# Nanobody substitutions against a Nocardioides flavodoxin-like protein

The target is a flavodoxin-like domain-containing protein from Nocardioides.

Target sequence: MSRAAPSALVVYESLFDNTAQVARAIVRGLHRAGFEAHSVPVTSIASTGPVDVDLLLLGAPTHAFSLSRPSSRADAVRHGAAPERAGTGAREWIRTIGPERFGTSRVAVFDTRAARVHRLPIAAGVTAARLLRRRGFHLLRNPVAFLVEGTRGPLVEGEEDRAERWGRMIGAACLDELDHAA

Starting nanobody (both chains numbered sequentially): QVQLVESGGGLVQAGGSLRLSCAVSGRISSNRPTGWFRQAPGKEREFVATIVASIRLTLYADSVKGRFTISRDTAKNMVFLQMNSLKIEDTALYYCAVAREGSNVSIDTPEDYGYWGQGTQVTVSS

A model of the two together, with the target as the first chain:
């Protein structure tokens, strides 16, 4: 009998729902690649013991070309973001994972950023990838960006479809690495 | 067909504890998100806690982290919510729910849950 389906968790930070929409599309792509996959906001995760998935994806919105900080999340709340989504962010969460929490997972990152500045080389995903590498994680691919109209959205037309296709591709990449490691 | 029956609600003083139970009929794989939502009068149903047993993942609303603990007994097909340090604002009708079969893209969203119990009332008094 075949083994259990490979598992993935998409952890996201989202203040205006755009990154959450991307995460949901990525999960659809992962399902098409054969994964048991779920998306969860970073603020909801409370597991402190061993958590085990084959693929961990981390998504975050870009704040001033980087990951959010408490002050930038507080500013977002003043401009309409839900307070319950502002208590922690991807930067803080990365500090909580390591050998006992997702320690054997392959990882990939994505970010959301405004369409007007998409050509600049610096983003939340680049920062997240650097932090994850410093903690010893293996990144499957370079970070990917998804584009948002203005600050609050919506996603640029076509980006939800592109996110689904990326989810399928990153899932396939993970499976290829799992096969070679066996 | 999945049916859910909650129990364990009641009246408790602030600072007290309750343990909610949810009996789940029918077969549910360990990868199906299963959890608790609550609804206070005049408010929308809100996420409380969810467990994905296959990967040992537990999730909590920020308002209950550190006070509530979700657990699942897969052999008995039961889900539990241990509620400690209860506050007046925890007063609500508590629902057990199981996510829709197949893909579930967000596990803290009520719309992604297809099976619901009738609810059990929790009332916290000062």
């Amino acid at each position: 009998m075949s083994r259990a389906a490979p598992s993935a968790l998409v952890v996201y930070e989202s203040l205006f729902d755009n990154t959450a929409q991307v995460a949901r599309a990525i999960v659809r792509g992962l399902h098409r690649a054969g994964f048991e996959a779920h998306s969860v906001p970073v603020t909801s995760i409370a597991s402190t013991g061993p958590v085990d998935v084959d693929l961990l994806l981390l998504g975050a919105p870009t704040h001033a070309f980087s990951l959010s900080r408490p002050s930038s999340r507080a500013d977002a709340v003043r401009h309409g973001a839900a307070p319950e989504r502002a208590g922690t962010g991807a930067r803080e969460w990365i500090r909580t994972i390591g050998p006992e929490r997702f320690g054997t997972s392959r990882v990939a990152v994505f970010d959301t950023r405004a369409a007007r500045v998409h050509r600049l080389p610096i983003a939340a995903g680049v920062t997240a990838a650097r932090l994850l590498r410093r903690r010893g994680f293996h990144l499957l691919r370079n970070p990917v960006a998804f584009l948002v109209e203005g600050t609050r959205g919506p996603l640029v037309e076509g980006e939800e479809d592109r996110a689904e296709r990326w989810g399928r591709m990153i899932g396939a990449a993970c499976l290829d690495e799992l096969d070679h490691a066996a | 067909q999945v049916q859910l029956v909650e129990s364990g609600g009641g009246l408790v003083q602030a600072g007290g504890s309750l343990r909610l139970s949810c009996a789940v009929s029918g077969r549910i794989s360990s990868n199906r998100p299963t959890g608790w939502f609550r609804q206070a009068p005049g408010k929308e149903r809100e996420f409380v806690a969810t467990i994905v047993a296959s990967i040992r993942l537990t999730l909590y609303a920020d308002s209950v982290k550190g006070r509530f603990t979700i657990s699942r007994d897969t052999a008995k097909n039961m889900v539990f919510l241990q509620m400690n340090s209860l506050k007046i604002e925890d007063t609500a009708l508590y629902y057990c729910a199981v996510a829709r079969e197949g893909s579930n893209v967000s596990i803290d969203t009520p719309e992604d849950y297809g099976y619901w119990g009738q609810g059990t009332q929790v009332t916290v008094s000062s």

All structures and outcomes here are computed predictions, and none has been checked by experiment.

## Design 1: V105M

With V105M in CDR3, predicted affinity increases over the starting nanobody. Valine lies against target R24 and V27 and makes a backbone hydrogen bond to target S39. Methionine keeps only the R24 contact, while binder I107 now pairs its backbone with S39, and binder R56 and T58 lose hydrogen bonds to target S47. The gain may reflect how the loop settles against the S39 strand. V105M is carried forward.

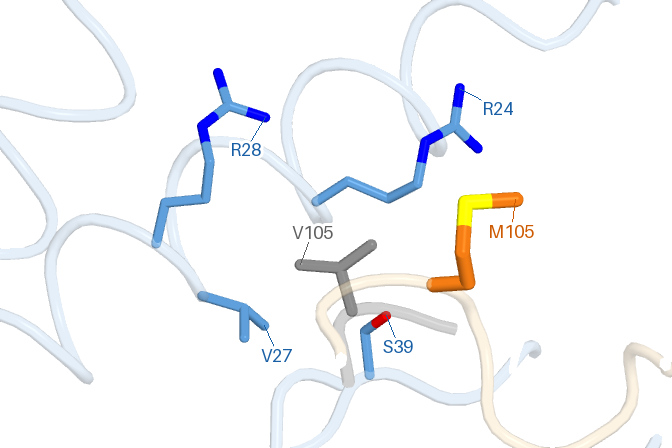
V105M near target R24, V27, R28 and S39, with the old side chain gray, the new one orange and target residues blue. These views use one predicted model apiece and draw its polar contacts as dashes; the text counts only contacts that most of the models share.

## Design 2: L57Y

L57Y in CDR2 brings a large predicted loss. Leucine rests on target L9 and V51, whereas the tyrosine variant cannot be placed reliably on the target. A bulky ring with a polar tip is probably a poor match for this aliphatic patch. Design 1 remains the best design so far.

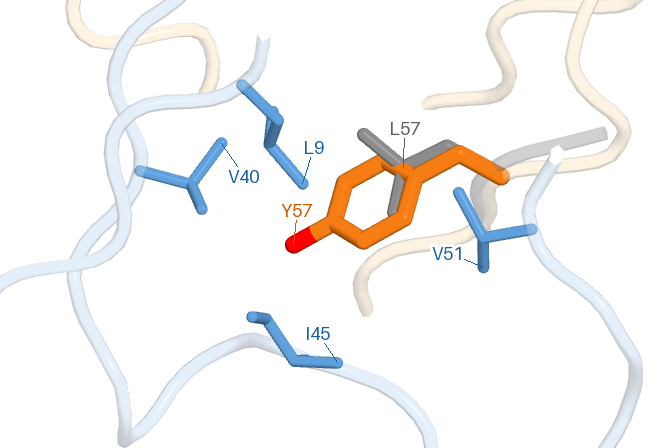
L57Y, overlaid on the earlier design's pose, with target L9, V40, I45 and V51.

## Design 3: N31S, I55V and D108S

Combining N31S in CDR1, I55V in CDR2 and D108S in CDR3 is predicted to diminish binding. Serine 31 preserves the hydrogen bond to target E36. Valine 55 still touches target V53 but loses the packing and backbone hydrogen bond with target D52. Serine 108 gives up aspartate's contacts with target P41 and S44, and binder I107 loses its bond to target S39. Positions 55 and 108 are the likelier causes, though neither is isolated. None is kept.

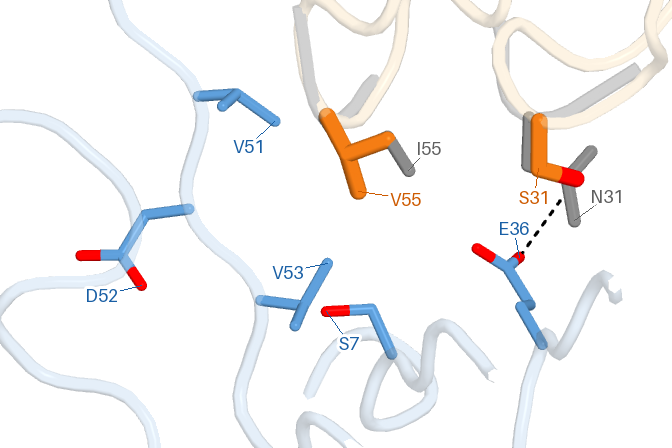
I55V and N31S with target S7, E36, V51, D52 and V53.

## Design 4: P33Y

Predicted binding is reduced by P33Y in CDR1. Like proline, tyrosine lies against target H38, and it adds a hydrogen bond to that residue. However, binder I107 loses its backbone bond to the adjacent target S39, so the ring may be accommodated at CDR3's expense. Proline stays.

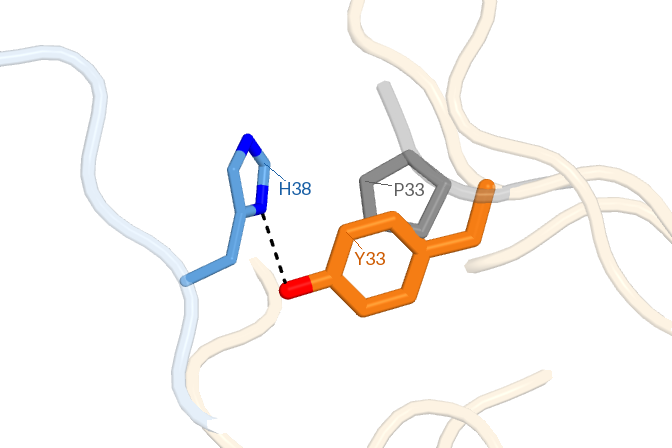
P33Y beside target H38.

## Design 5: L59V

L59V in CDR2 leaves predicted binding essentially unchanged. Leucine covers target V40, S44 and I45, and the shorter valine reaches only the first two. Binder L57 takes up the I45 contact and binder M105 gains hydrogen bonds to target S39, while binder I107 slips off V40. These shifts appear to balance, and Design 1 is retained.

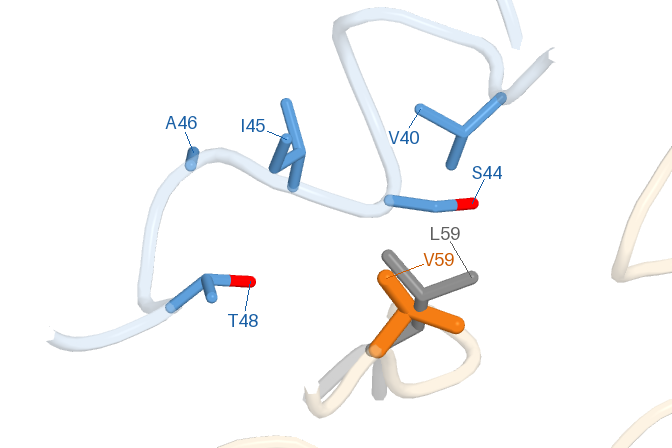
L59V among target V40, S44, I45, A46 and T48.

## Design 6: P33K, G102A and S106Q

With P33K in CDR1 and G102A and S106Q in CDR3, predicted affinity stays about level. Lysine 33 keeps the contact with target H38, and position 102 only grazes target H31 either way. Glutamine 106 loses serine's hydrogen bond to target Y12 and merely brushes target R24. Binder V52 gains contact with H38 as binder I107 loses it, and backbone bonds to target S39 and A46 disappear. The contacts do not explain why this costs so little. The set is not adopted.

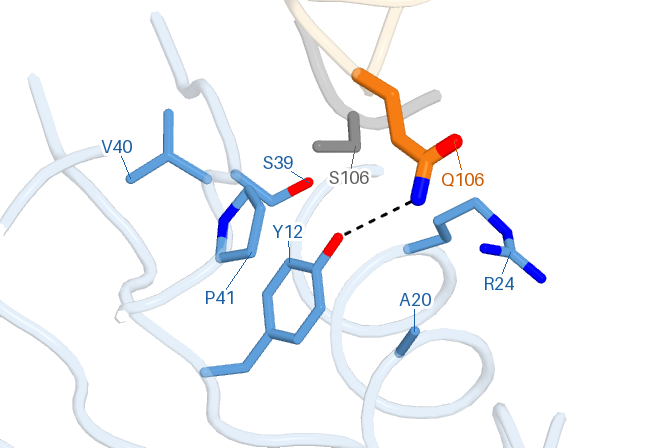
S106Q with target Y12, A20, R24, S39, V40 and P41.

## Design 7: N104D

N104D in CDR3 is predicted to boost binding. Asparagine only skims target R24, V27, R28 and S39. Aspartate settles against V27 and R28 and forms a salt bridge with R28. A negative charge suits this arginine-bearing helix, and the closer contact plausibly helps too. The best design so far now carries N104D and V105M.

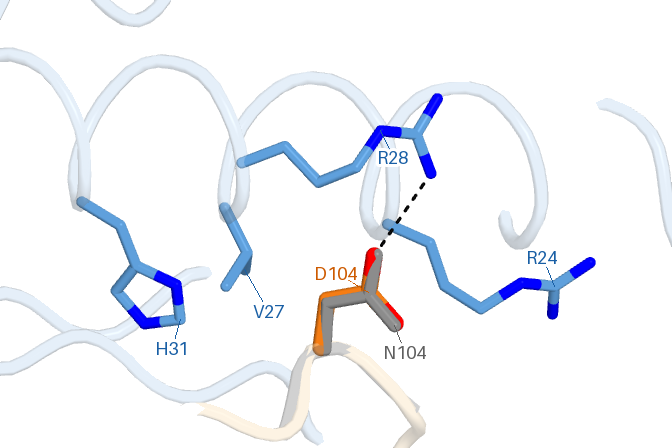
N104D facing target R24, V27, R28 and H31.

## Design 8: D104Q, M105G and I107L

Three CDR3 substitutions, D104Q, M105G and I107L, together give a predicted gain. Glutamine 104 gives up the salt bridge but still lies against target V27 and R28. Glycine 105 loses methionine's contact with target R24. Both now make backbone hydrogen bonds to target S39, while leucine 107 keeps isoleucine's packing on target H38 and V40 without its S39 bond. Elsewhere, binder S54 gains a hydrogen bond to target E36, and binder N31 loses its bonds to E36 and H38.

Glycine's flexibility may let the loop fit the strand better, but no single substitution can be credited. All three are carried forward.

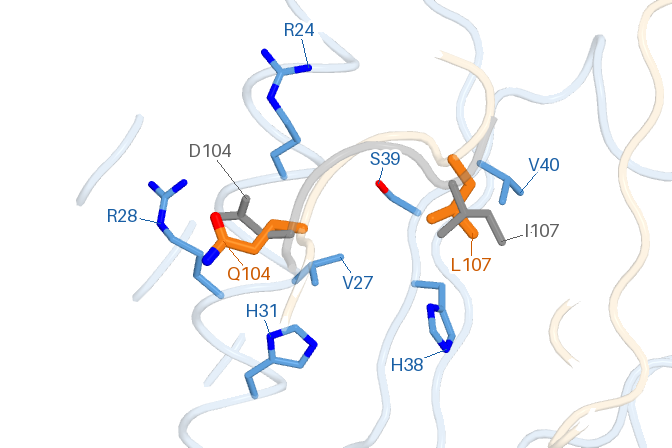
D104Q and I107L with target R24, V27, R28, H31, H38, S39 and V40.

## Design 9: I55L

Predicted affinity decreases sharply with I55L in CDR2. Isoleucine contacts target D52 and V53 and shares a backbone hydrogen bond with D52; leucine retains only V53. Binder V52, R56 and L59 also lose contact with target H38, P50 and I45, respectively. Since the two side chains are isomers, shape is the likely issue: branching near the backbone may help hold CDR2 in position. Design 8 stays the best design so far.

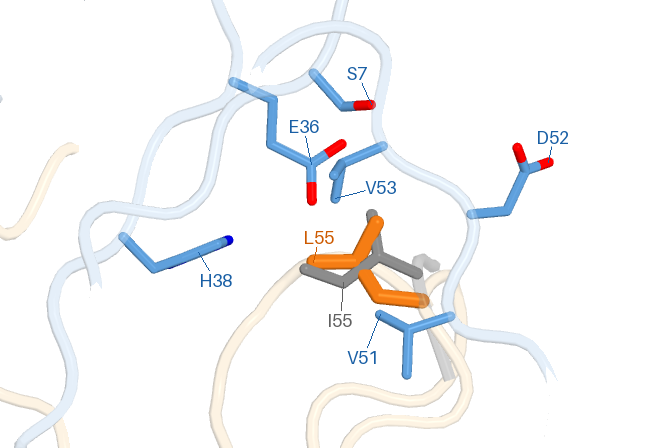
I55L with target S7, E36, H38, V51, D52 and V53.

## Design 10: I55V, L57F and G105R

The design with I55V and L57F in CDR2 and G105R in CDR3 is predicted to bind far worse. No dependable binding arrangement emerges to replace one in which binder I55 holds target D52 and V53, binder L57 covers target L9, I45 and V51, and binder G105 bonds to target S39. Phenylalanine may crowd its site, as tyrosine seems to, and arginine brings positive charge near target R24. The causes cannot be separated, and all three are dropped.

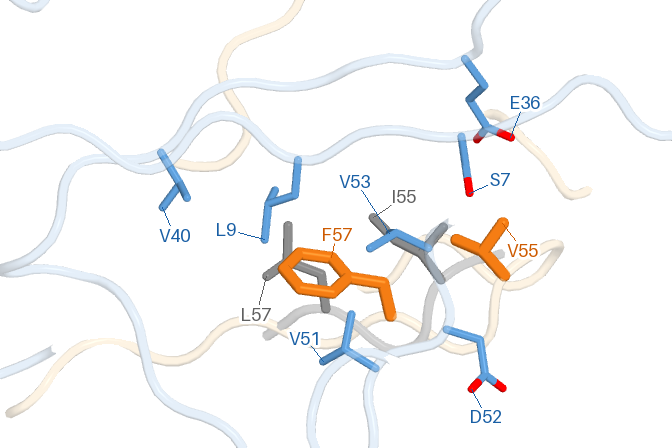
I55V and L57F with target S7, L9, E36, V40, V51, D52 and V53.

## Design 11: L57I

L57I in CDR2 greatly reduces predicted binding. Leucine fits against target L9, I45 and V51, whereas isoleucine makes only glancing contact with these and target S47. Binder R56 also leaves target P50, and binder Q104 leaves target V27. Together with the aromatic variants, this suggests that the site needs leucine's particular shape as well as its hydrophobicity. Leucine is retained.

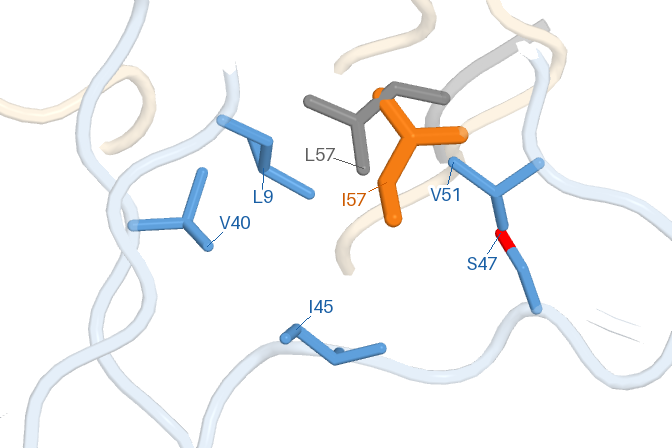
L57I with target L9, V40, I45, S47 and V51.

## Design 12: D108E

For D108E in CDR3, predicted affinity decreases. In the best design so far, aspartate touches target P41, hydrogen-bonds to target S44 and forms a salt bridge with target R85. Glutamate keeps the first two but loses the bridge, and packing on target V27, E36 and H38 thins. The extra methylene probably misplaces the carboxylate, so the same charge is not enough. Aspartate stays.

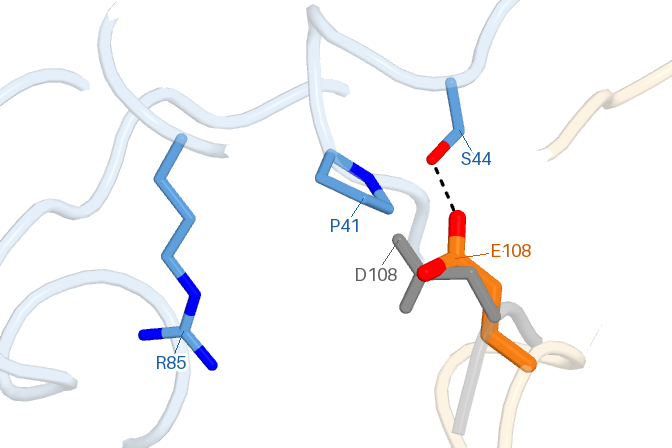
D108E with target P41, S44 and R85.

## Design 13: L59V

Made this time in Design 8, L59V again has no appreciable effect on predicted binding. Valine here keeps leucine's contacts with target V40, S44 and I45. Binder L107 gains a backbone bond to target S39, while binder Q104 loses its hold on target S39 and V27, and binder R56 leaves target P50. The site seems to tolerate a smaller aliphatic residue, but without benefit, so leucine is kept.

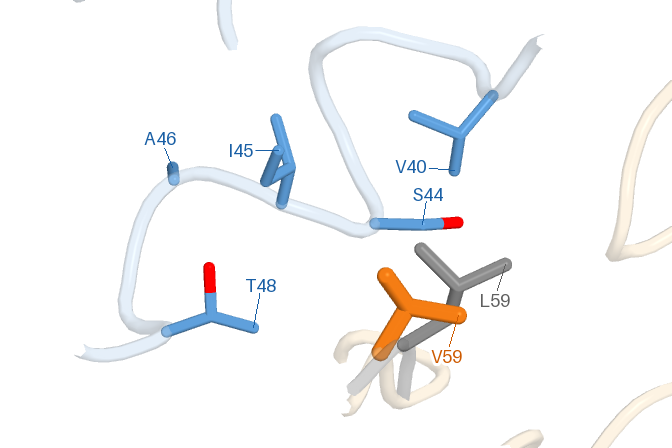
L59V with target V40, S44, I45, A46 and T48.

## Design 14: S54D

S54D in CDR2 results in a predicted loss. Serine hydrogen-bonds to target E36, whereas aspartate makes no lasting contact with the target, probably because the two carboxylates repel. Binder N31 regains a hydrogen bond to E36, but binder V52 loses contact with target H38. The substitution is discarded.

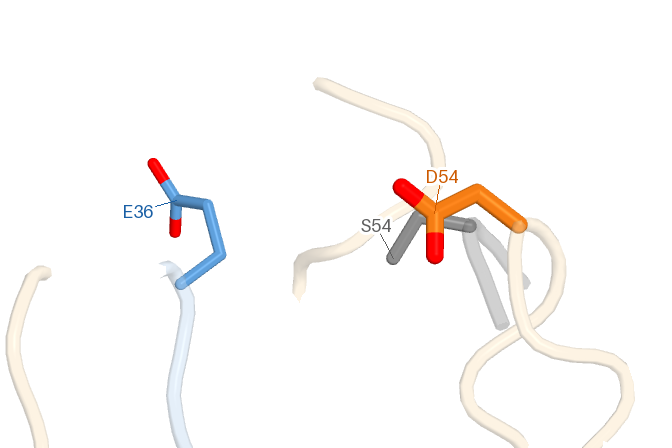
S54D near target E36.

## Design 15: L59Y, S103G and S106A

L59Y in CDR2, with S103G and S106A in CDR3, is predicted to diminish binding substantially. Tyrosine 59 keeps target V40 and S44 but misses I45, and neighboring binder T58 loses its backbone bond to target A46. Position 103 remains at the fringe of target H31, while alanine 106 loses serine's contact with target Y12. Binder Q104 releases target V27 and S39, although binder G105 gains backbone pairing with S39.

Valine lost I45 harmlessly in Design 5, so the ring's bulk is a likelier problem than that contact alone. The CDR3 substitutions may contribute too. Design 8 is retained.

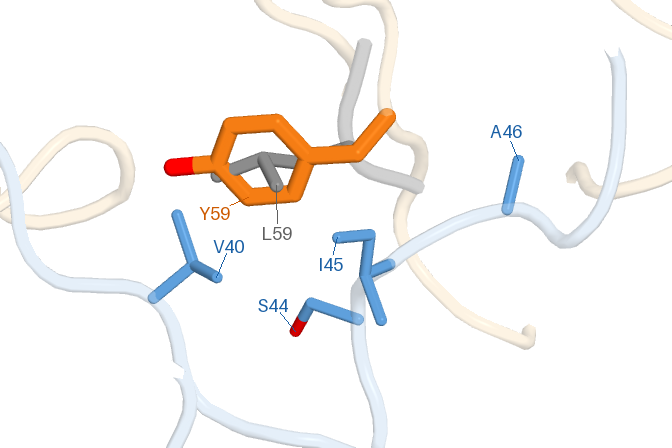
L59Y with target V40, S44, I45 and A46.

## Design 16: R56S, L59F and L107M

Predicted binding is strongly reduced by R56S and L59F in CDR2 together with L107M in CDR3. Serine 56 loses arginine's salt bridge with target D52 and most of its contact with target P50. Phenylalanine 59, like tyrosine, misses target I45. Methionine 107 only brushes target H38 and S39, where leucine sits firmly on H38 and V40. Hydrogen bonds from binder Q104 and G105 to S39, and from binder D108 to target S44, also vanish. With both loops loosened, no one substitution can be blamed, and none is kept.

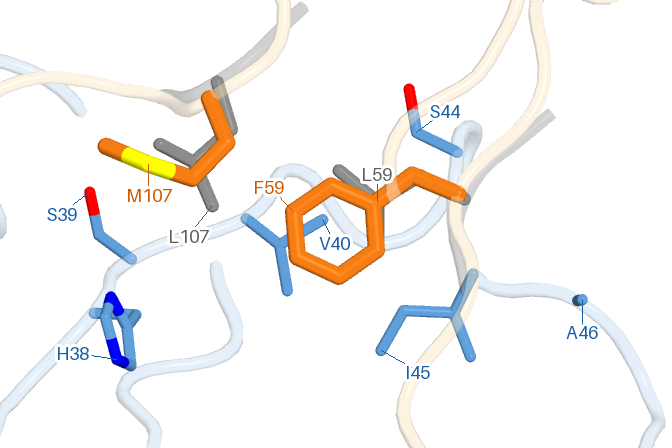
L59F and L107M with target H38, S39, V40, S44, I45 and A46.

## Design 17: I55N

With I55N in CDR2, the nanobody is predicted to bind much worse. Asparagine still touches target V53 but, like valine and leucine, loses the packing and backbone bond with target D52. Binder R56 loses its salt bridge to D52, and binder V52 and S54 lose target H38 and E36, respectively. Isoleucine's nonpolar shape appears to support this whole stretch of CDR2, and it is retained.

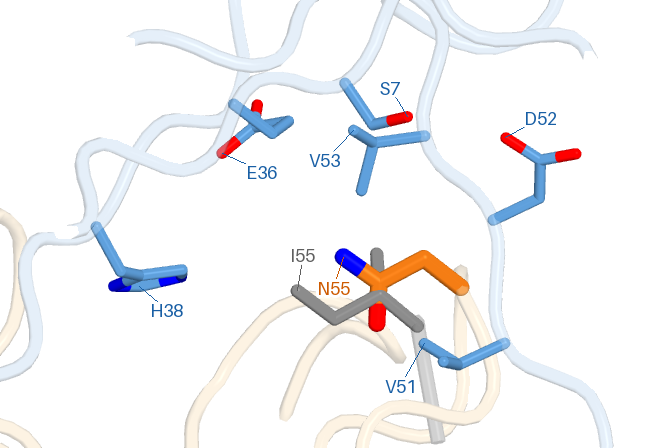
I55N with target S7, E36, H38, V51, D52 and V53.

## The resulting nanobody

Design 8 is the best overall. It differs from the start by N104Q, V105G and I107L, has a confidently modelled interface and is predicted to bind far better.

Final sequence: QVQLVESGGGLVQAGGSLRLSCAVSGRISSNRPTGWFRQAPGKEREFVATIVASIRLTLYADSVKGRFTISRDTAKNMVFLQMNSLKIEDTALYYCAVAREGSQGSLDTPEDYGYWGQGTQVTVSS

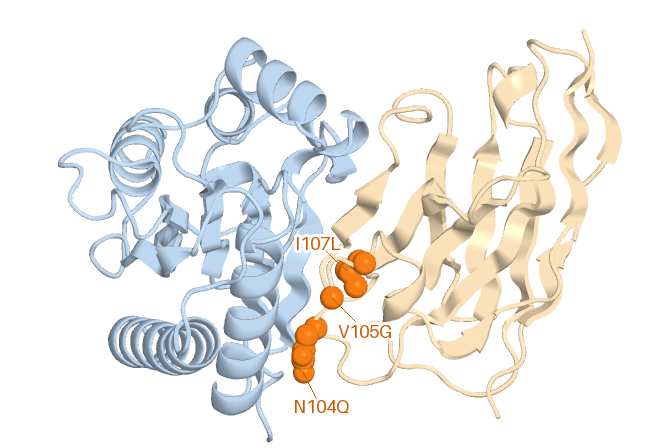
The final complex, with the target pale blue, the nanobody pale orange and side chains that differ from the start as orange spheres.

## What the predictions favor

The predictions favor a closely fitted aliphatic CDR2: isoleucine at binder 55 against target D52 and V53, leucine at 57 on target L9, I45 and V51, and leucine or valine at 59 over target V40 and S44. Around these, binder S54 offers a hydroxyl to target E36, and binder R56 pairs with target D52. Binder T58, Y60 and K65, never varied, hydrogen-bond to the target backbone from T43 to A46.

CDR3 is where the predicted gains arise. The favored combination has glutamine at 104 against target V27 and R28, glycine at 105 with its backbone bonded to target S39, and leucine at 107 on target H38 and V40. Aspartate at 104 also improves on asparagine. At 108, the short aspartate is preferred for engaging target S44 and R85 together.

The predictions argue against other shapes at binder 55 and 57, even isomers, and against tyrosine at 33, a negative charge at 54 and glutamate at 108. Aromatic residues at 59 and arginine at 105 also look unfavorable, although they appear only alongside other substitutions.